Designing a minibinder against a GNAT family N-acetyltransferase

The site posed a mixed chemical problem. This GNAT family N-acetyltransferase from Hyphomicrobiales presented a strand edge with free backbone hydrogen-bonding groups, beside a loop and helices where small and nonpolar residues lay among positive charges. A binder had to accommodate all of these at once. Every structure and binding effect described here was computed, not measured.

Target sequence: MVVTIRAITLGDAAGYNAVLGAVAREQKYLRMTDAPPIERTRNFVAHNIERRNPHLVAVNQDVVIGWCDICREPDMARHVGSLGMGVMSGFRGRGVGSALMKSALAAAKEEGFKRIELEVYASNTKAIALYERFGFEREGLRRKAVCIQNAWDDVVPMGLLWL

Starting binder sequence: KKVLIGAVFDKNGTLTLYRGENEEEIEEIKEIFEELEEAGDPDILYDYMLVDEDDDDDDEAIDELLDQLERRR

Co-folded model of the target and the binder:
């Protein structure tokens, strides 16, 4: 396996949309249940590039197999970035998530973020463990905040501070 | 069984991960790293480690590898 972590380009939008949809359709990790329309994804990518929001892709043999994006919050929260990430199921447990996270956080630090935050389903114990290894701390529990395939799950907000 | 986990930061800061899951893949990856060592470019950071195949902490191993490489800068 050879995986390259690099900044997203507009040319990656279709591949990014495909991996986003594949992970969403698992109905285990993302709030969305399918990929958004390609035009919405293309606009999101263009916005991140223009705003200097960190947006990394993991690439194997020219195929996008993972992503990590950190989107700056507005106004009085401009020091805060909201993190989203995912890895194609065939590439999990192989260091790709760590590499995406490492590169995204380094880019966020360079862009002056002071806090990174995320939300994760309580059932996603592997992602929680990854986030804790990178210094994220749990900041609460939103009990039964989602219902996925007739099963309740809780939402765990987590934060990383560089203050 | 051992798995090779390797990482390379190139001159531009691009990160490449390598994973070798059998003897042939491990040897191929070691040859790549030998060529990097022979080239001796001080701007390219690289290393690898061998870990147990049944270990669920590949992410922990790569975290440690990446941290060690950043300390060498």
């Amino acid at each position: 396996m050879v995986v390259t972590i690099r900044a997203i380009t507009l040319g990656d939008a279709a591949g990014y949309n495909a991996v986003l949809g594949a992970v969403a359709r698992e109905q285990k990790y993302l709030r969305m249940t399918d990929a958004p329309p390609i035009e919405r994804t293309r606009n999101f990518v263009a916005h991140n590039i223009e705003r200097r929001n960190p947006h990394l892709v993991a690439v194997n043999q020219d195929v996008v197999i993972g992503w990590c994006d950190i989107c700056r919050e507005p106004d009085m929260a401009r020091h805060v970035g909201s993190l989203g990430m995912g890895v194609m199921s065939g590439f999990r447990g192989r260091g790709v998530g760590s590499a995406l996270m490492k590169s995204a956080l380094a880019a966020a630090k360079e862009e002056g973020f002071k806090r990174i935050e995320l939300e994760v389903y309580a059932s996603n114990t592997k992602a929680i463990a990854l986030y804790e290894r990178f210094g994220f701390e749990r900041e609460g529990l939103r009990r039964k905040a989602v219902c996925i395939q007739n099963a309740w799950d809780d939402v765990v907000p987590m934060g990383l501070l560089w203050l | 069984k051992k798995v090779l986990i390797g990482a390379v930061f190139d001159k531009n800061g691009t990160l490449t991960l390598y994973r070798g899951e059998n003897e042939e893949e491990i040897e191929e990856i070691k040859e790549i790293f030998e060529e990097l060592e022979e080239a001796g470019d001080p701007d390219i950071l690289y290393d690898y480690m061998l870990v147990d195949e049944d270990d669920d902490d590949d992410d922990e191993a790569i975290d440690e590898l990446l941290d060690q490489l950043e300390r060498r800068r």

The binder's second strand paired with target Met1, Val3 and Ile5, while its second helix faced target Arg94, Gly95, Ser98, Lys102 and Arg133. Each variant was built on, and compared with, the best design so far, called the reference. All mutations were in the binder.

1. We begin with p.Leu66Val, in the second helix, where leucine rested against target Lys102. The variant scored about level with the reference. Valine kept that contact, suggesting that a smaller nonpolar group sufficed, even though binder Glu70 lost its salt bridge to the lysine.

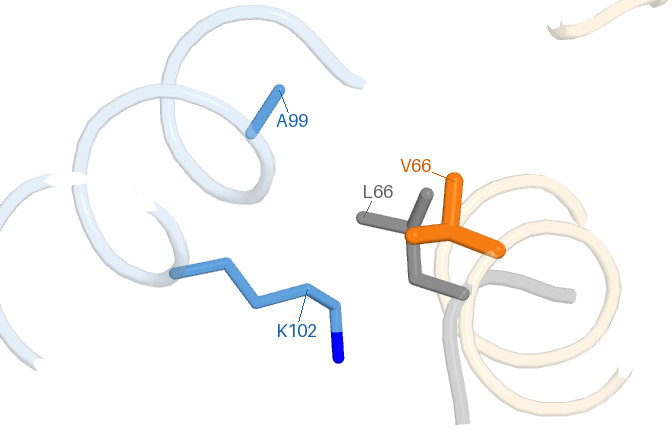
The p.Leu66Val site with target Ala99 and Lys102, showing the old side chain in gray, the new one in orange and target residues in blue. Each close-up shows one of several predicted models, with close polar atoms joined by dashes; only those that persist from model to model count as bonds in the text.

2. One turn along, p.Glu70Asp shortened a residue that lay against target Lys102 and paired with its charge. Predicted binding was essentially unchanged. Aspartate preserved both interactions, so either acid apparently had enough reach.

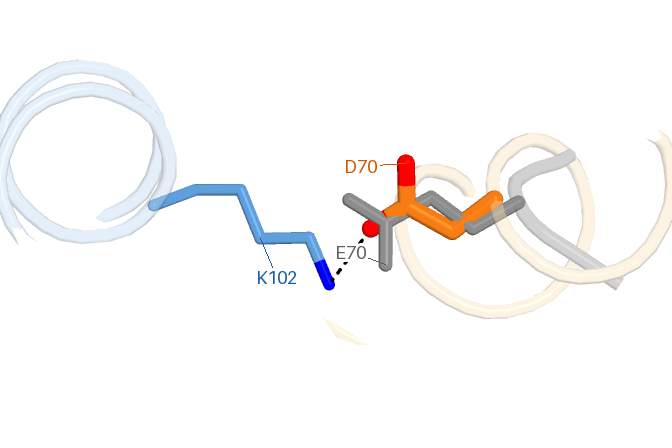
The p.Glu70Asp site with target Lys102.

3. In the same helix, p.Ile62His replaced a side chain covering target Gly95. The calculation was indifferent. Histidine touched target Arg94 and Gly95 and hydrogen-bonded to the arginine's backbone, but these extra contacts brought no clear gain.

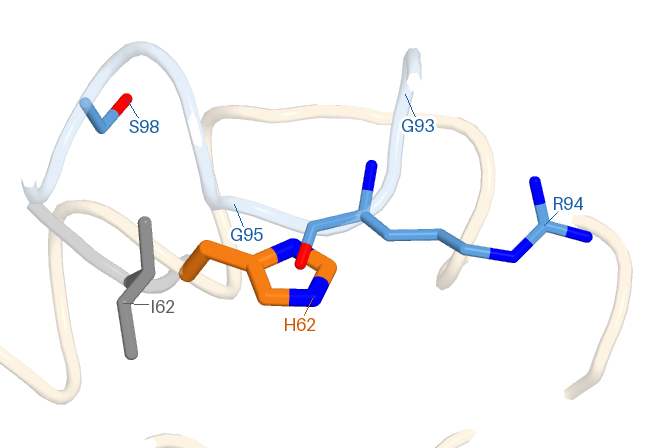
The p.Ile62His site with target Gly93, Arg94, Gly95 and Ser98.

4. The mutation p.Glu21Asp shortened a loop residue that formed a salt bridge with target Arg94. The modelled interface held steady. Aspartate only grazed the arginine, which suggested that this bridge was dispensable.

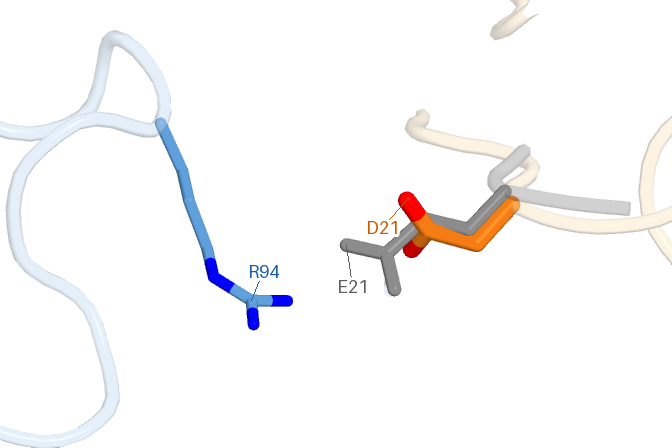
The p.Glu21Asp site with target Arg94.

5. With p.Leu66Glu, an acid replaced the helix leucine lying against target Lys102. This was predicted to weaken binding. Glutamate touched the lysine without forming a salt bridge. Binder Glu70 lost its own bridge, but that had also happened harmlessly with valine at 66. More likely, this position suited a nonpolar group better than another charge in an already acidic helix.

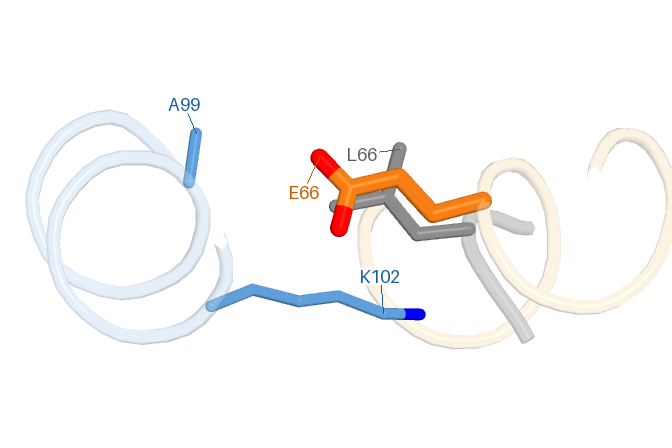
The p.Leu66Glu site with target Ala99 and Lys102.

6. Next, p.Glu60Asn neutralized a helix residue that only brushed target Arg133. The calculation showed no real preference. Asparagine remained just as peripheral, so the charge here probably contributed little.

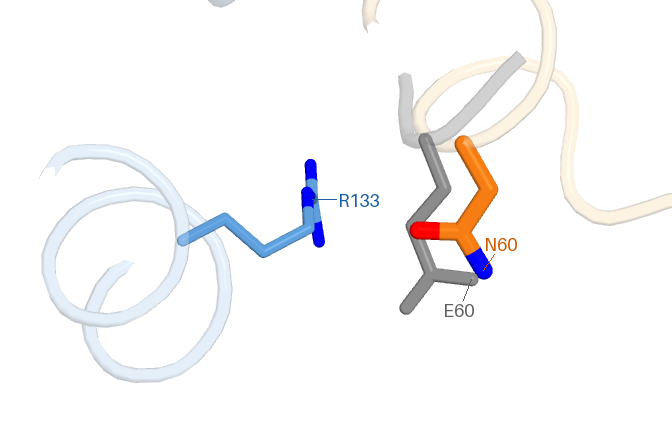
The p.Glu60Asn site with target Arg133.

7. On the pairing strand, p.Thr14Glu replaced a residue in faint contact with target Thr4 and Ile5. The variant scored much like the reference. Glutamate leaned on target Arg6 without a salt bridge, and proximity alone seemed to offer little.

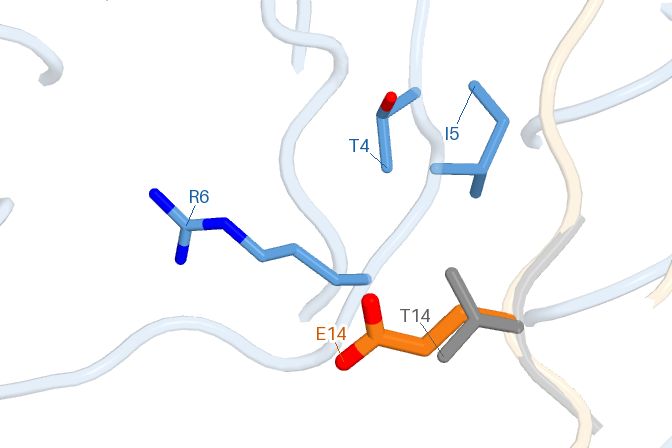
The p.Thr14Glu site with target Thr4, Ile5 and Arg6.

8. Back in the helix, p.Ile62Tyr replaced the isoleucine over target Gly95. The modelled interface improved, and this variant became the reference. Tyrosine lay against target Arg94 and Gly95, while binder Leu17 gained contact with target Gly95 and Val96. Binder Asp59 gained contact with target Gly93 but lost its salt bridge to target Arg133. Glycine leaves room for a ring, and tyrosine may have filled that space better than the smaller histidine, which had reached the same residues.

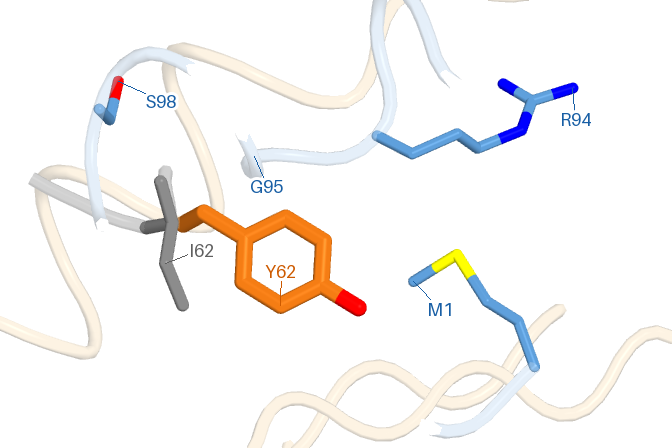
The p.Ile62Tyr site with target Met1, Arg94, Gly95 and Ser98.

9. The mutation p.Leu17Phe enlarged a strand residue whose backbone bonded to target Val3 and whose side chain met target Gly95, Val96 and Ala99. It was strongly disfavored by the calculation. Phenylalanine kept these contacts and added packing against target Met1, Val3 and Ile5, so lost contacts at this position could not explain the result. The ring may have been too bulky for the space.

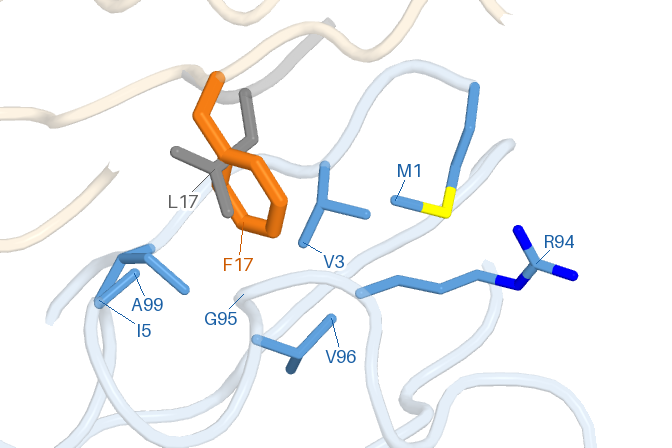
The p.Leu17Phe site with target Met1, Val3, Ile5, Arg94, Gly95, Val96 and Ala99.

10. With p.Leu17Gln, a polar amide replaced the same leucine against target Gly95, Val96 and Ala99. The variant scored far below the reference. No reliable bound arrangement emerged, so its contacts could not be read. Burying an amide in this nonpolar patch was plausibly costly.

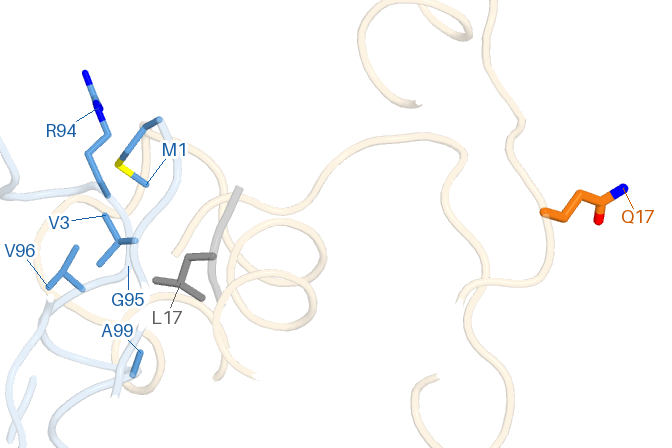
The p.Leu17Gln variant overlaid on the reference's pose, with target Met1, Val3, Arg94, Gly95, Val96 and Ala99.

11. In the helix, p.Glu70Val removed the acid that touched and salt-bridged target Lys102. The modelled interface deteriorated. Valine made no consistent contact with the target. Since aspartate had been tolerated, the position seemed to need a side chain that could still engage the lysine.

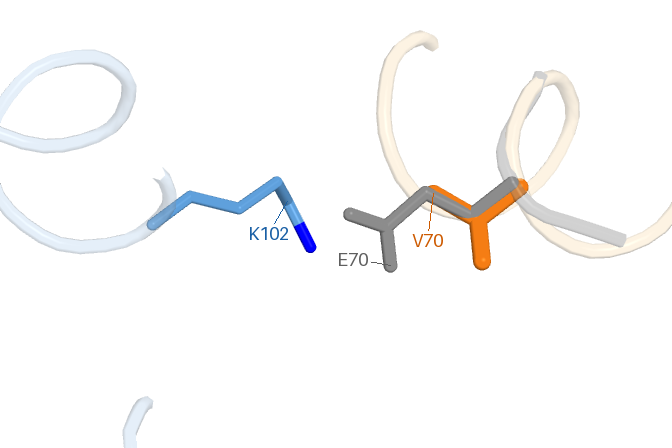
The p.Glu70Val site with target Lys102.

12. The mutation p.Arg19Ala trimmed a strand residue that bonded to the backbone of target Met1 and lay against both Met1 and target Arg94, close to the latter's like charge. The calculation disfavored it. Alanine retained the Met1 interactions but lost Arg94, and binder Glu70 lost its salt bridge. The long side chain's packing may have outweighed any repulsion.

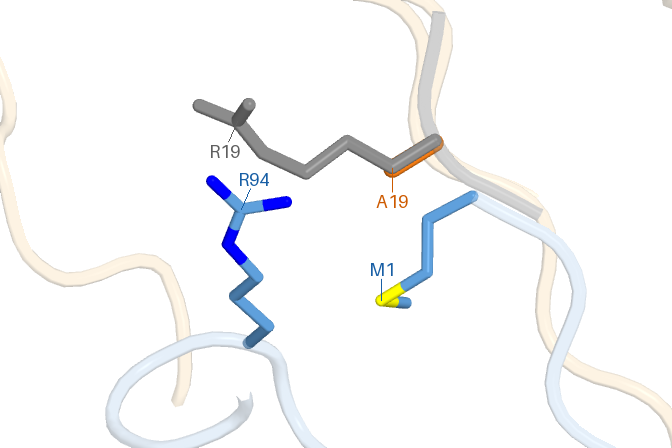
The p.Arg19Ala site with target Met1 and Arg94.

13. Then p.Asp63Glu lengthened a helix residue that hydrogen-bonded to target Ser98 and salt-bridged target Arg133. This was predicted to strengthen binding, and the variant became the reference, carrying Tyr62 with it. Glutamate kept both polar interactions and added packing against target Ser98, Arg133 and Phe134. The extra methylene probably allowed a closer fit without sacrificing the charge pair.

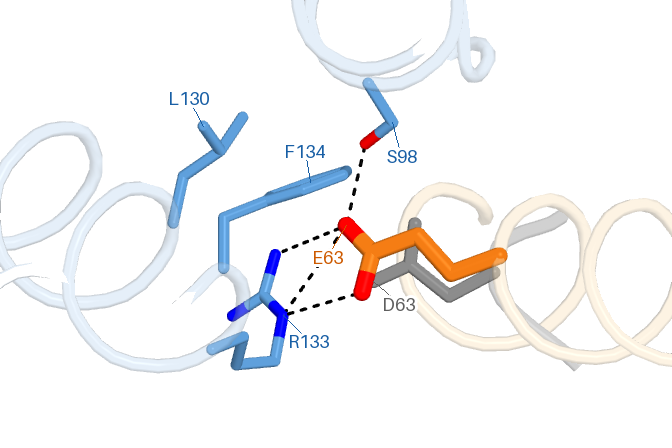
The p.Asp63Glu site with target Ser98, Leu130, Arg133 and Phe134.

14. On the strand, p.Thr14Val removed the hydroxyl from a residue skimming target Thr4 and Ile5. Predicted binding hardly moved. Valine only brushed these residues and target Arg6, consistent with a permissive edge position. A new salt bridge between binder Asp57 and target Lys126 brought no evident benefit.

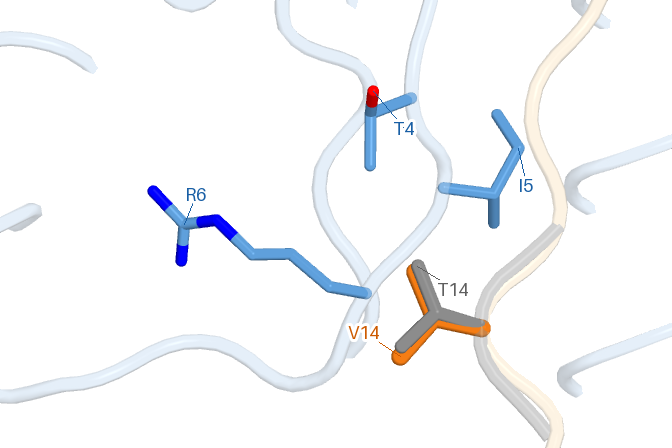
The p.Thr14Val site with target Thr4, Ile5 and Arg6.

15. The mutation p.Glu63Arg reversed the charge of the helix residue engaging target Ser98, Arg133 and Phe134. The modelled interface deteriorated sharply. Arginine still touched Arg133 and Phe134 but lost the hydrogen bond and salt bridge. New bridges elsewhere, from binder Glu21 to target Arg94 and binder Glu60 to target Arg133, did not compensate. Replacing a complementary acid with a like charge was the probable cause.

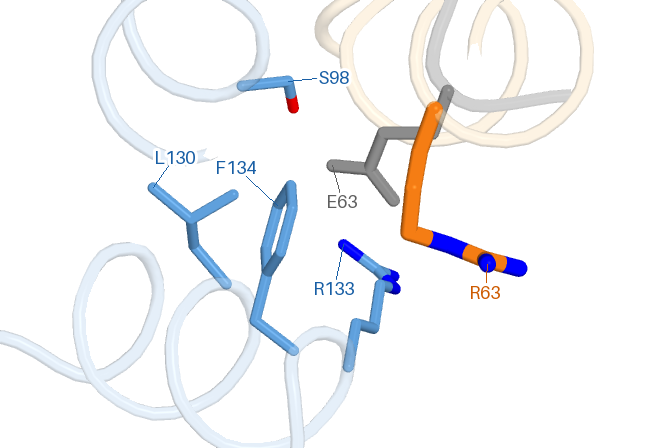
The p.Glu63Arg site with target Ser98, Leu130, Arg133 and Phe134.

16. With p.Thr16Ile, a larger nonpolar group replaced a strand residue that lightly touched target Val2, Val3 and Thr4. The variant scored on a par with the reference. Isoleucine's contacts were equally faint, so the added bulk apparently found little to grip.

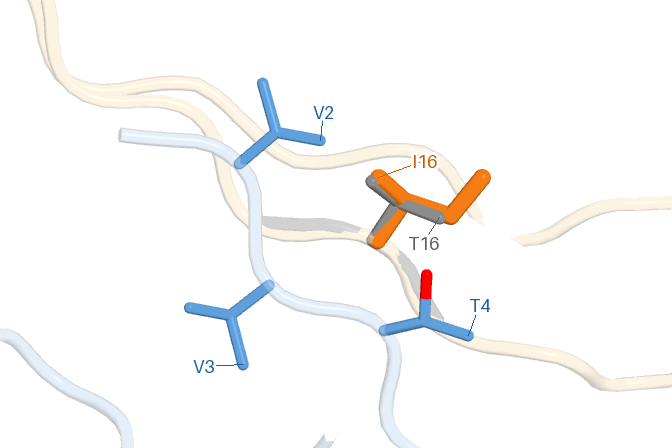
The p.Thr16Ile site with target Val2, Val3 and Thr4.

The best design was therefore variant 13, carrying p.Ile62Tyr + p.Asp63Glu. It scored far above the starting binder, and its interface was predicted with confidence.

Final binder sequence: KKVLIGAVFDKNGTLTLYRGENEEEIEEIKEIFEELEEAGDPDILYDYMLVDEDDDDDDEAYEELLDQLERRR

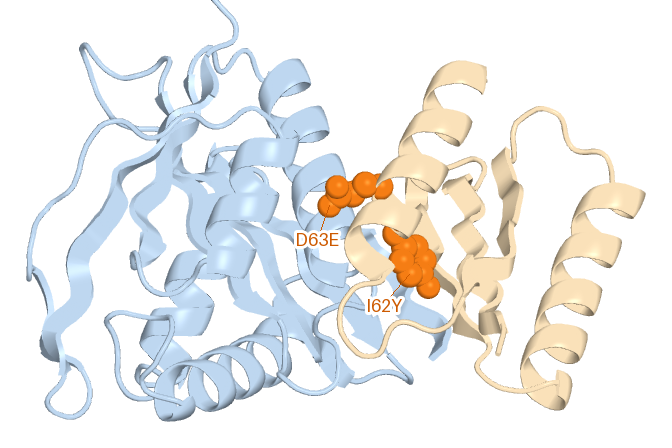
The final complex, with the target in pale blue, the binder in pale orange and the side chains changed by p.Ile62Tyr + p.Asp63Glu as orange spheres.

What did this target want? The predictions favored a strand pairing through binder residues 15, 17 and 19, with leucine at 17 against target Gly95, Val96 and Ala99 and the long arginine retained at 19. On the helix, they favored tyrosine at 62 over target Arg94 and Gly95, and glutamate at 63 reaching target Ser98, Arg133 and Phe134. Beside target Lys102, they favored leucine or valine at binder position 66 and either acid at 70. Binder positions 14, 16, 21 and 60 tolerated the changes tried. The calculations argued against a bulky ring or polar amide at 17, alanine at 19, a positive charge at 63, an acid at 66 and valine at 70.